Substitutions in a minibinder directed at a DivIVA domain-containing protein

The target was a DivIVA domain-containing protein from Micromonosporaceae.

Target sequence: MRQHRIAIQMTFESNPHGTDEQFEEFLDAVQQQLDDLDREVQIAASLARRTAEFATTLEAATFEEAVNTLLVDIRTALHAAECHTGNWPQYVATDRNLQELQDV

Starting binder sequence: SREIEELADGFLEAAKKHMSEEKYQILVEVRENPGLKEEAHEELREEILGDESLSVEEKRRQIAIASWALFFFAYPEDADFEEVRNFLKMVN

Predicted complex (target, then binder):
């Protein structure tokens, strides 16, 4: 088992296009869901681009396993946040990029 | 479609393996009536997170199964089937 510092960037779309404030509120809901899983994930957003970068440190045997774990946690949080944001624009992740930041 | 039914069966198999009978039956009910998704999700999260007998990893696994299954039951047309298959392999 090794620690992996990884990040996943996602681009979000919604129809209708929401305000910057609505996107921030959506990401706050996602953060709360990740916190409830006891997963320390840093979210950095670009409001103009409607992107969010999710970064964490995970213990796993391989980089691929760490990435899959984070992806599952992010998707779990997104599904949960969609359940709680009923009257707001529904956000759908349409693109993603993976990074290994530093393996220490 | 047949693929949707197979994947839905896969979620219920994962729930039966990892969750109590009571939590499993909640998911069975939502598969039959997807309009219950939001209420069922809230109930399942409260029960799982509040269960002191579960490890952190067990809570994460059960929450993931519940969240992914409820989304799939309500919006199967919006699901990425390859992503769902990979998830089901991981939890089964």
């Amino acid at each position: 088992m090794r620690q992996h510092r990884i990040a996943i960037q996602m681009t979000f779309e919604s129809n209708p296009h929401g305000t910057d404030e609505q996107f921030e509120e959506f990401l706050d809901a996602v953060q709360q869901q990740l916190d409830d899983l006891d997963r320390e994930v840093q979210i950095a957003a670009s409001l103009a681009r409607r992107t969010a970068e999710f970064a964490t440190t995970l213990e796993a045997a391989t980089f691929e396993e760490a990435v899959n774990t984070l992806l599952v946690d992010i998707r779990t949080a997104l599904h949960a946040a969609e359940c709680h944001t009923g009257n707001w624009p529904q956000y759908v992740a349409t693109d993603r990029n993976l990074q290994e930041l530093q393996d220490v | 479609s047949r693929e949707i039914e197979e994947l839905a069966d896969g979620f219920l198999e994962a729930a039966k393996k990892h969750m109590s009978e009571e939590k499993y039956q909640i998911l069975v009910e939502v598969r039959e009536n997807p309009g219950l998704k939001e209420e069922a999700h809230e109930e399942l999260r409260e029960e799982i997170l509040g269960d002191e007998s579960l490890s952190v990893e067990e809570k994460r696994r059960q929450i993931a199964i519940a969240s992914w299954a409820l989304f799939f039951f309500a919006y199967p047309e919006d699901a990425d089937f390859e992503e769902v298959r990979n998830f089901l392999k991981m939890v089964n």

All structures and binding outcomes were predictions drawn from modelled interfaces, not measurements.

(1) W68F+F71Y altered two aromatic residues in binder helix 4. Trp68 lay against target Val72, Arg75, Thr76 and His79 and hydrogen-bonded to Thr76, while Phe71 touched His79. In silico, the variant's affinity was on par with that of the starting design, which remained the reference. Phe68 kept only Val72 and Arg75, but binder Tyr71 and Ser67 gained hydrogen bonds to target His79, possibly offsetting the loss.

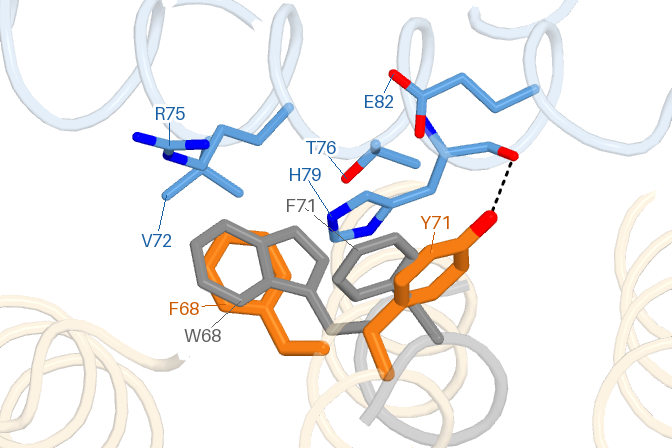
W68F+F71Y near target Val72, Arg75, Thr76 and His79, with old side chains in gray, new ones in orange and target residues in blue. Here and below, any dashes link polar atoms that lie close in one sampled model; the discussion ignores those that don't recur across predictions.

(2) E38M+E83D replaced binder Glu38, which grazed target Cys83, and Glu83, which rested on target Arg75 and formed salt bridges with Arg75 and Arg96. Compared with the reference, the pair produced equivalent predicted binding. Met38 stayed marginal to the interface, and the shorter Asp83 kept both salt bridges, which probably explained the lack of change.

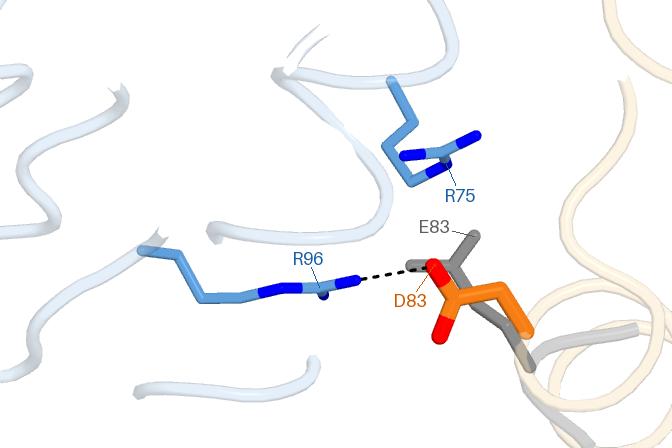
E83D beside target Arg75 and Arg96.

(3) A64Q lengthened a side chain in binder helix 4 that had scarcely reached target Val72 and Thr76. After the substitution, the binder was predicted to hold the target more tightly than the reference did. Gln64 settled against both residues and hydrogen-bonded to target Asp73, although binder Trp68 lost contact with Val72. Glutamine apparently filled unused space while offering its amide to the nearby carboxylate. This variant became the reference.

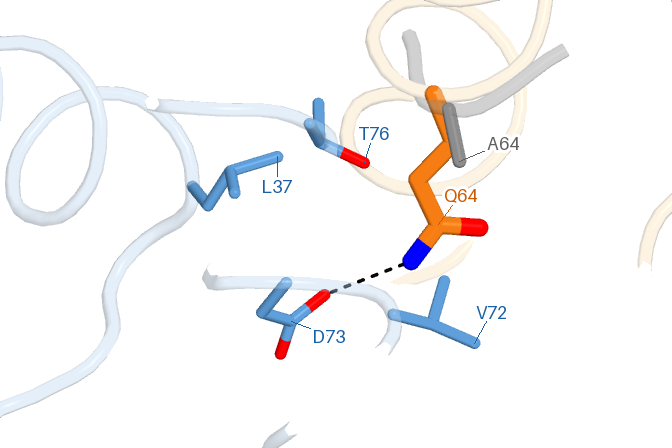
A64Q among target Leu37, Val72, Asp73 and Thr76.

(4) H41Q+I63L changed His41 in binder helix 3, which touched target Ala80, and Ile63 in helix 4, which touched target Asp36 and Leu37. Relative to the reference, the variant showed a gain in predicted affinity. Gln41 added a hydrogen bond to the Ala80 backbone, and Leu63 kept the same partners as isoleucine. Either the new bond or a better fit of leucine could have been responsible, and both substitutions were carried forward.

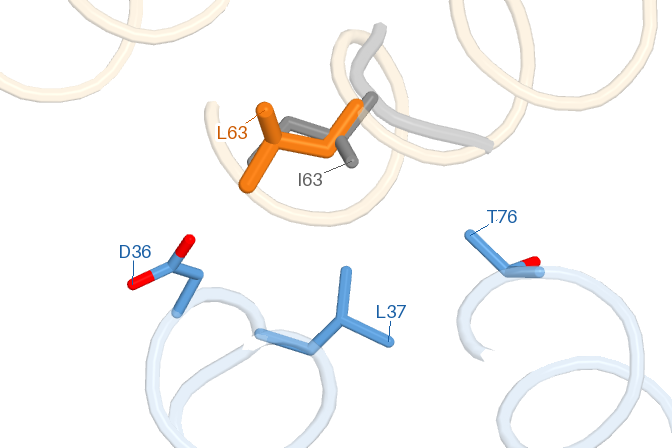
I63L with target Asp36, Leu37 and Thr76.

(5) W68F, this time alone, replaced the binder indole that contacted target Arg75, Thr76 and His79 and hydrogen-bonded to Thr76. Introducing it left modelled binding steady against the reference, and it was not retained. Phe68 touched all three residues without the hydrogen bond, suggesting that aromatic packing mattered more than that bond.

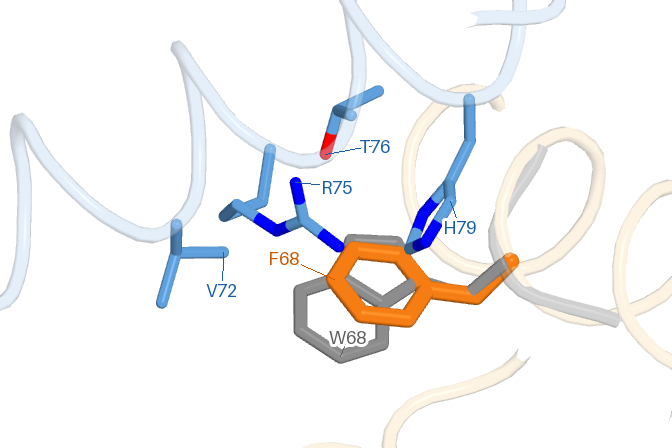
W68F alongside target Val72, Arg75, Thr76 and His79.

(6) E83W placed a large aromatic residue in binder helix 5, where Glu83 had leaned on target Arg75 and paired with its charge. The variant's predicted grip neither tightened nor loosened, so the reference stood. Trp83 lay against target Leu71 and Arg75, and binder Asp80 took up a salt bridge with Arg75, perhaps compensating for the missing glutamate.

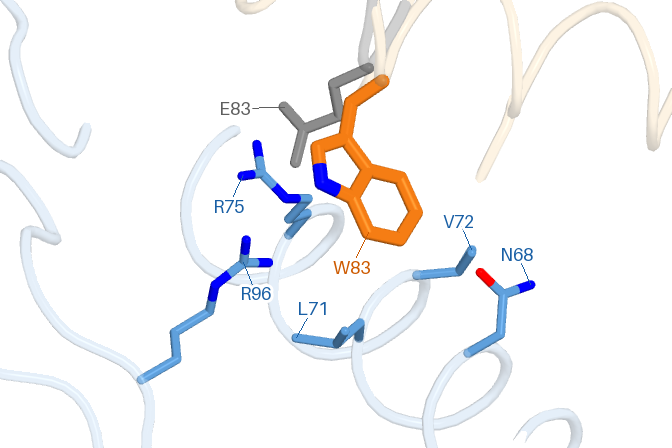
E83W near target Leu71, Val72, Arg75 and Arg96.

(7) W68Y exchanged binder Trp68, with its packing against target Arg75, Thr76 and His79 and its bond to Thr76, for tyrosine. Computed affinity matched that of the reference, which was kept. Tyr68 preserved the packing but not the bond, and binder Phe71 gained contact with target Glu82. A smaller aromatic ring again seemed sufficient.

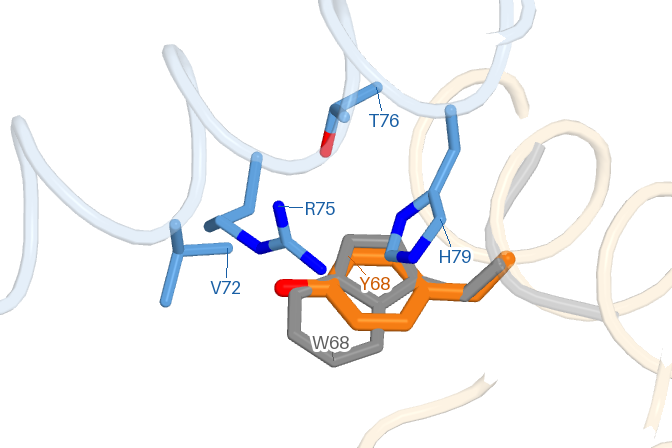
W68Y with target Val72, Arg75, Thr76 and His79.

(8) K37F+Q64F introduced two phenylalanines. Binder Lys37 had touched target Cys83, and Gln64 had contacted target Val72 and Thr76 while hydrogen-bonding to Asp73. The pair produced far looser predicted binding than the reference and was dropped. Phe37 still met Cys83. Phe64 additionally reached target Leu37 but lost the Asp73 bond, and binder Phe87 came away from Val72. A bulky nonpolar ring beside a carboxylate was a plausible cause, although the two substitutions were not separated.

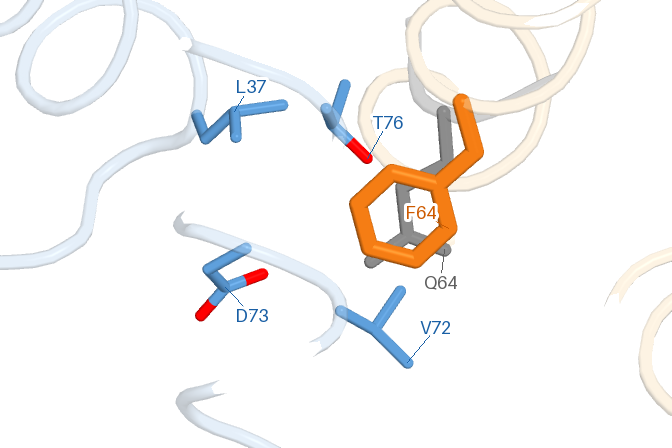
Q64F among target Leu37, Val72, Asp73 and Thr76.

(9) L49I moved the branch point of a side chain in binder helix 3 that rested on target Asp36. Afterwards, the binder was expected to hold on about as tightly as the reference, which stayed in place. Ile49 made the same contact, so this position appeared indifferent to the small change in shape.

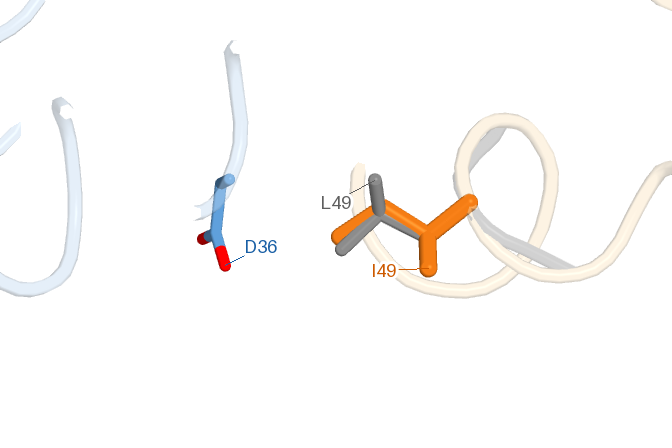
L49I next to target Asp36.

(10) R60V shortened Arg60 in binder helix 4. The arginine had hydrogen-bonded to the backbone of target Leu37 and Asp38 and lain against Leu37 and the similarly charged Arg39. Compared with the reference, the variant showed a large loss of predicted affinity and was set aside. Val60 retained only the packing against Leu37. Losing the backbone bonds and the reach of a long side chain probably outweighed any relief from charge repulsion.

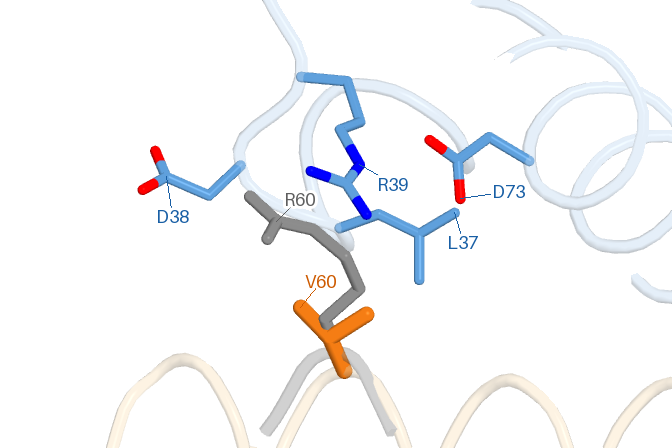
R60V near target Leu37, Asp38 and Arg39.

(11) K37V+R60Q replaced binder Lys37, which touched target Cys83, and Arg60, which bonded to the target backbone at Leu37 and Asp38. With both introduced, predicted binding held steady, and the reference was unchanged. Val37 still met Cys83, while Gln60 kept the Leu37 backbone bond without placing a positive charge near target Arg39. A long, neutral hydrogen-bond donor thus seemed able to stand in for arginine, though new contacts elsewhere, including a bond from binder Glu38 to target Thr85, may have helped.

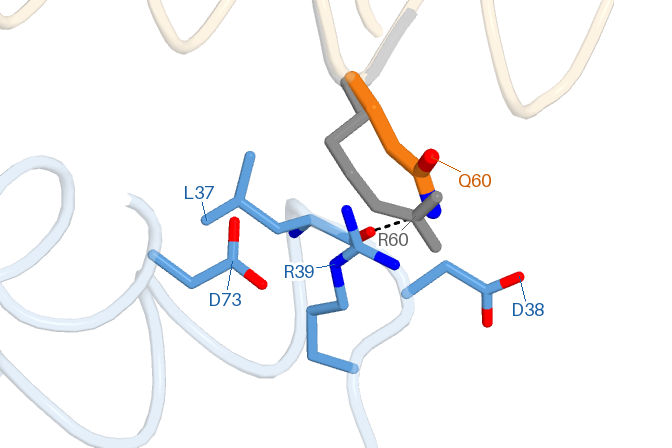
R60Q beside target Leu37, Asp38 and Arg39.

(12) R60T+W68Q removed both the binder arginine that engaged target Leu37, Asp38 and Arg39 and the ring that covered target Arg75, Thr76 and His79. The modelled grip loosened sharply relative to the reference, and the variant was discarded. Thr60 still touched Leu37 and bonded to its backbone, but no longer reached Asp38 or Arg39. Gln68 hydrogen-bonded to Thr76 and the backbone of target Val72 without reproducing the ring's packing. Polar bonds may have been poor replacements for the lost contact surface, but neither substitution was tested alone.

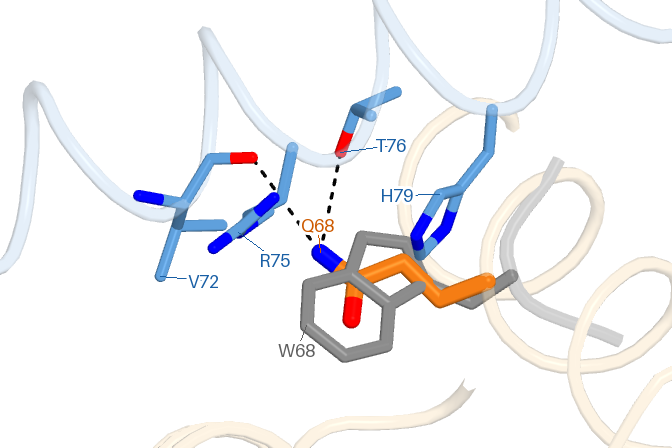
W68Q with target Val72, Arg75, Thr76 and His79.

(13) Q41H+D78R restored histidine in place of binder Gln41, which touched target Ala80 and bonded to its backbone, and reversed the charge of Asp78, a binder loop residue with no lasting target contact. In silico, affinity improved over the reference. Arg78 formed a salt bridge with target Glu82 and touched Gln90. His41 contacted target Ala80, Cys83 and His84, hydrogen-bonding to the last, and binder Glu38 gained contact with His84 and bonds to target Thr85. The gain could have come from the new charge pair, the network around His84, or both. This variant became the reference.

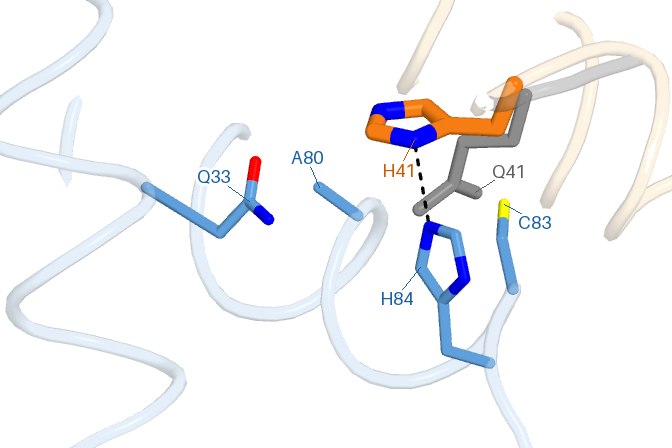
Q41H near target Ala80, Cys83 and His84.

(14) S67F+W68Y changed neighbours in binder helix 4. Ser67 had touched target Thr76 and Ala80, and Trp68 had covered target Arg75, Thr76 and His79. Together they produced predicted binding equivalent to the reference and were not adopted. Both rings kept the earlier packing partners, although the Thr76 hydrogen bond disappeared. Binder His41 traded its bond to target His84 for one to the Ala80 backbone, suggesting that the interface adjusted to the added bulk without net benefit.

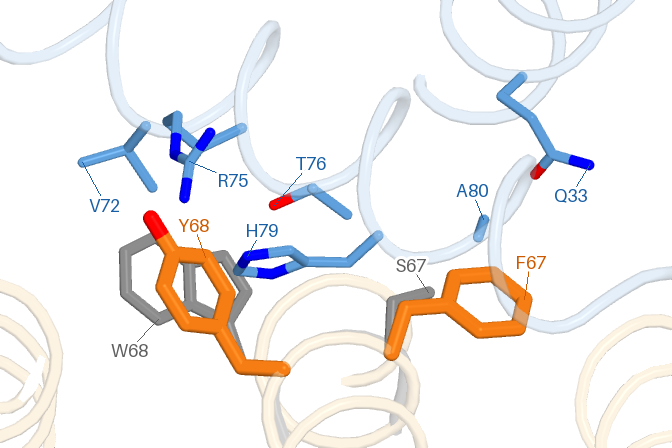
S67F+W68Y alongside target Arg75, Thr76, His79 and Ala80.

(15) R78E+E83R reversed two binder charges. Arg78 had paired with target Glu82 and touched Gln90, and Glu83 had paired with target Arg75 and Arg96. The variant showed no change in computed affinity from the reference, which was retained. Glu78 only brushed Gln90, and Arg83 lay against Arg75 despite their like charges. The contacts did not explain this tolerance, which argued against either set of salt bridges being essential.

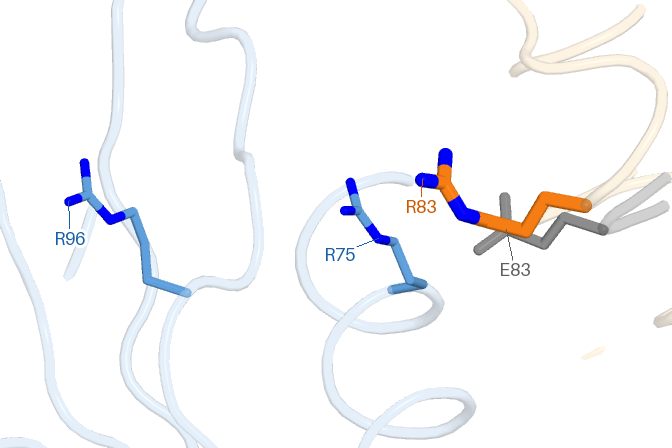
E83R beside target Arg75 and Arg96.

(16) E38M+E42Q neutralised two glutamates in binder helix 3. Glu38 had contacted target Cys83 and His84 and hydrogen-bonded to Thr85, and Glu42 had rested on His84. Introducing the pair left predicted binding level with the reference, and it was not carried forward. Met38 kept the packing but lost the Thr85 bonds, and Gln42 hardly reached His84, so those lost interactions probably contributed little.

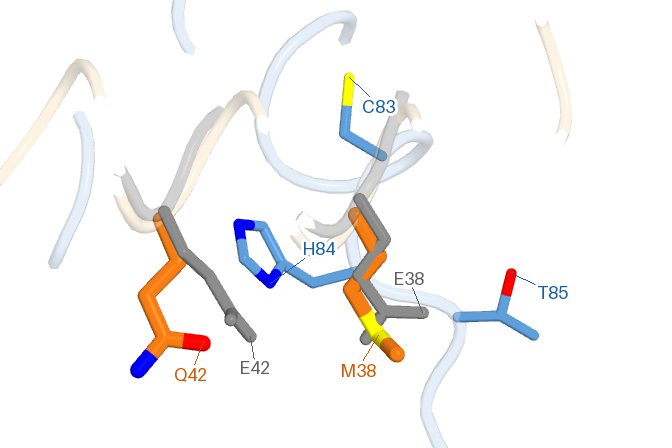
E38M+E42Q with target Cys83, His84 and Thr85.

(17) R45Q replaced an arginine in binder helix 3 that lay against target Asp36 and formed a salt bridge with it. The predicted grip was neither tighter nor looser than that of the reference, which stood. Gln45 hydrogen-bonded to target Gln33 and Asp36, while binder Leu63 lost contact with Asp36. Neutral hydrogen bonds apparently made up for the charge pair.

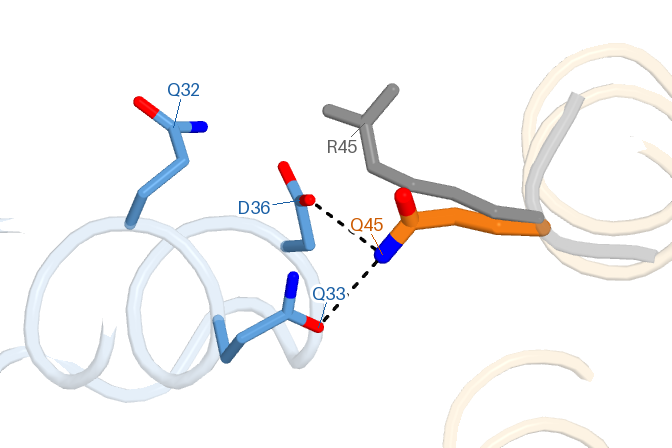
R45Q near target Gln32, Gln33 and Asp36.

The best design overall was variant 13, which was predicted to bind far more tightly than the starting design. It differed from the start by I63L+A64Q+D78R, position 41 having returned to histidine.

Final binder sequence: SREIEELADGFLEAAKKHMSEEKYQILVEVRENPGLKEEAHEELREEILGDESLSVEEKRRQLQIASWALFFFAYPERADFEEVRNFLKMVN

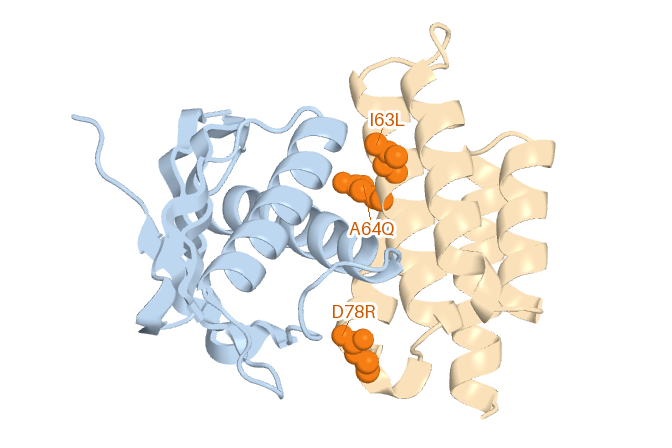
The whole final complex, with the target in pale blue, the binder in pale orange and side chains that differ from the start as orange spheres.

Taken together, the predictions favoured an interface carried by binder helix 4. At position 64 they favoured glutamine, which packed against target Thr76 and hydrogen-bonded to Asp73; this was the only gain traced to a single substitution. Position 60 suited a long hydrogen-bond donor, arginine or glutamine, able to reach the target backbone around Leu37. Position 68 suited an aromatic ring over target Arg75, Thr76 and His79, with tryptophan, phenylalanine and tyrosine performing alike.

Binder Leu63 against target Asp36 and Leu37, His41 beside target Ala80 and His84, and Arg78 near target Glu82 also belonged to the favoured design, but their individual contributions were unresolved. Binder positions 38, 42, 45, 49, 67, 78 and 83 tolerated substitutions, including several that removed salt bridges. The predictions argued against a short nonpolar residue at position 60 and, on the evidence of paired substitutions only, against phenylalanines at 37 and 64 or threonine at 60 combined with loss of the ring at 68.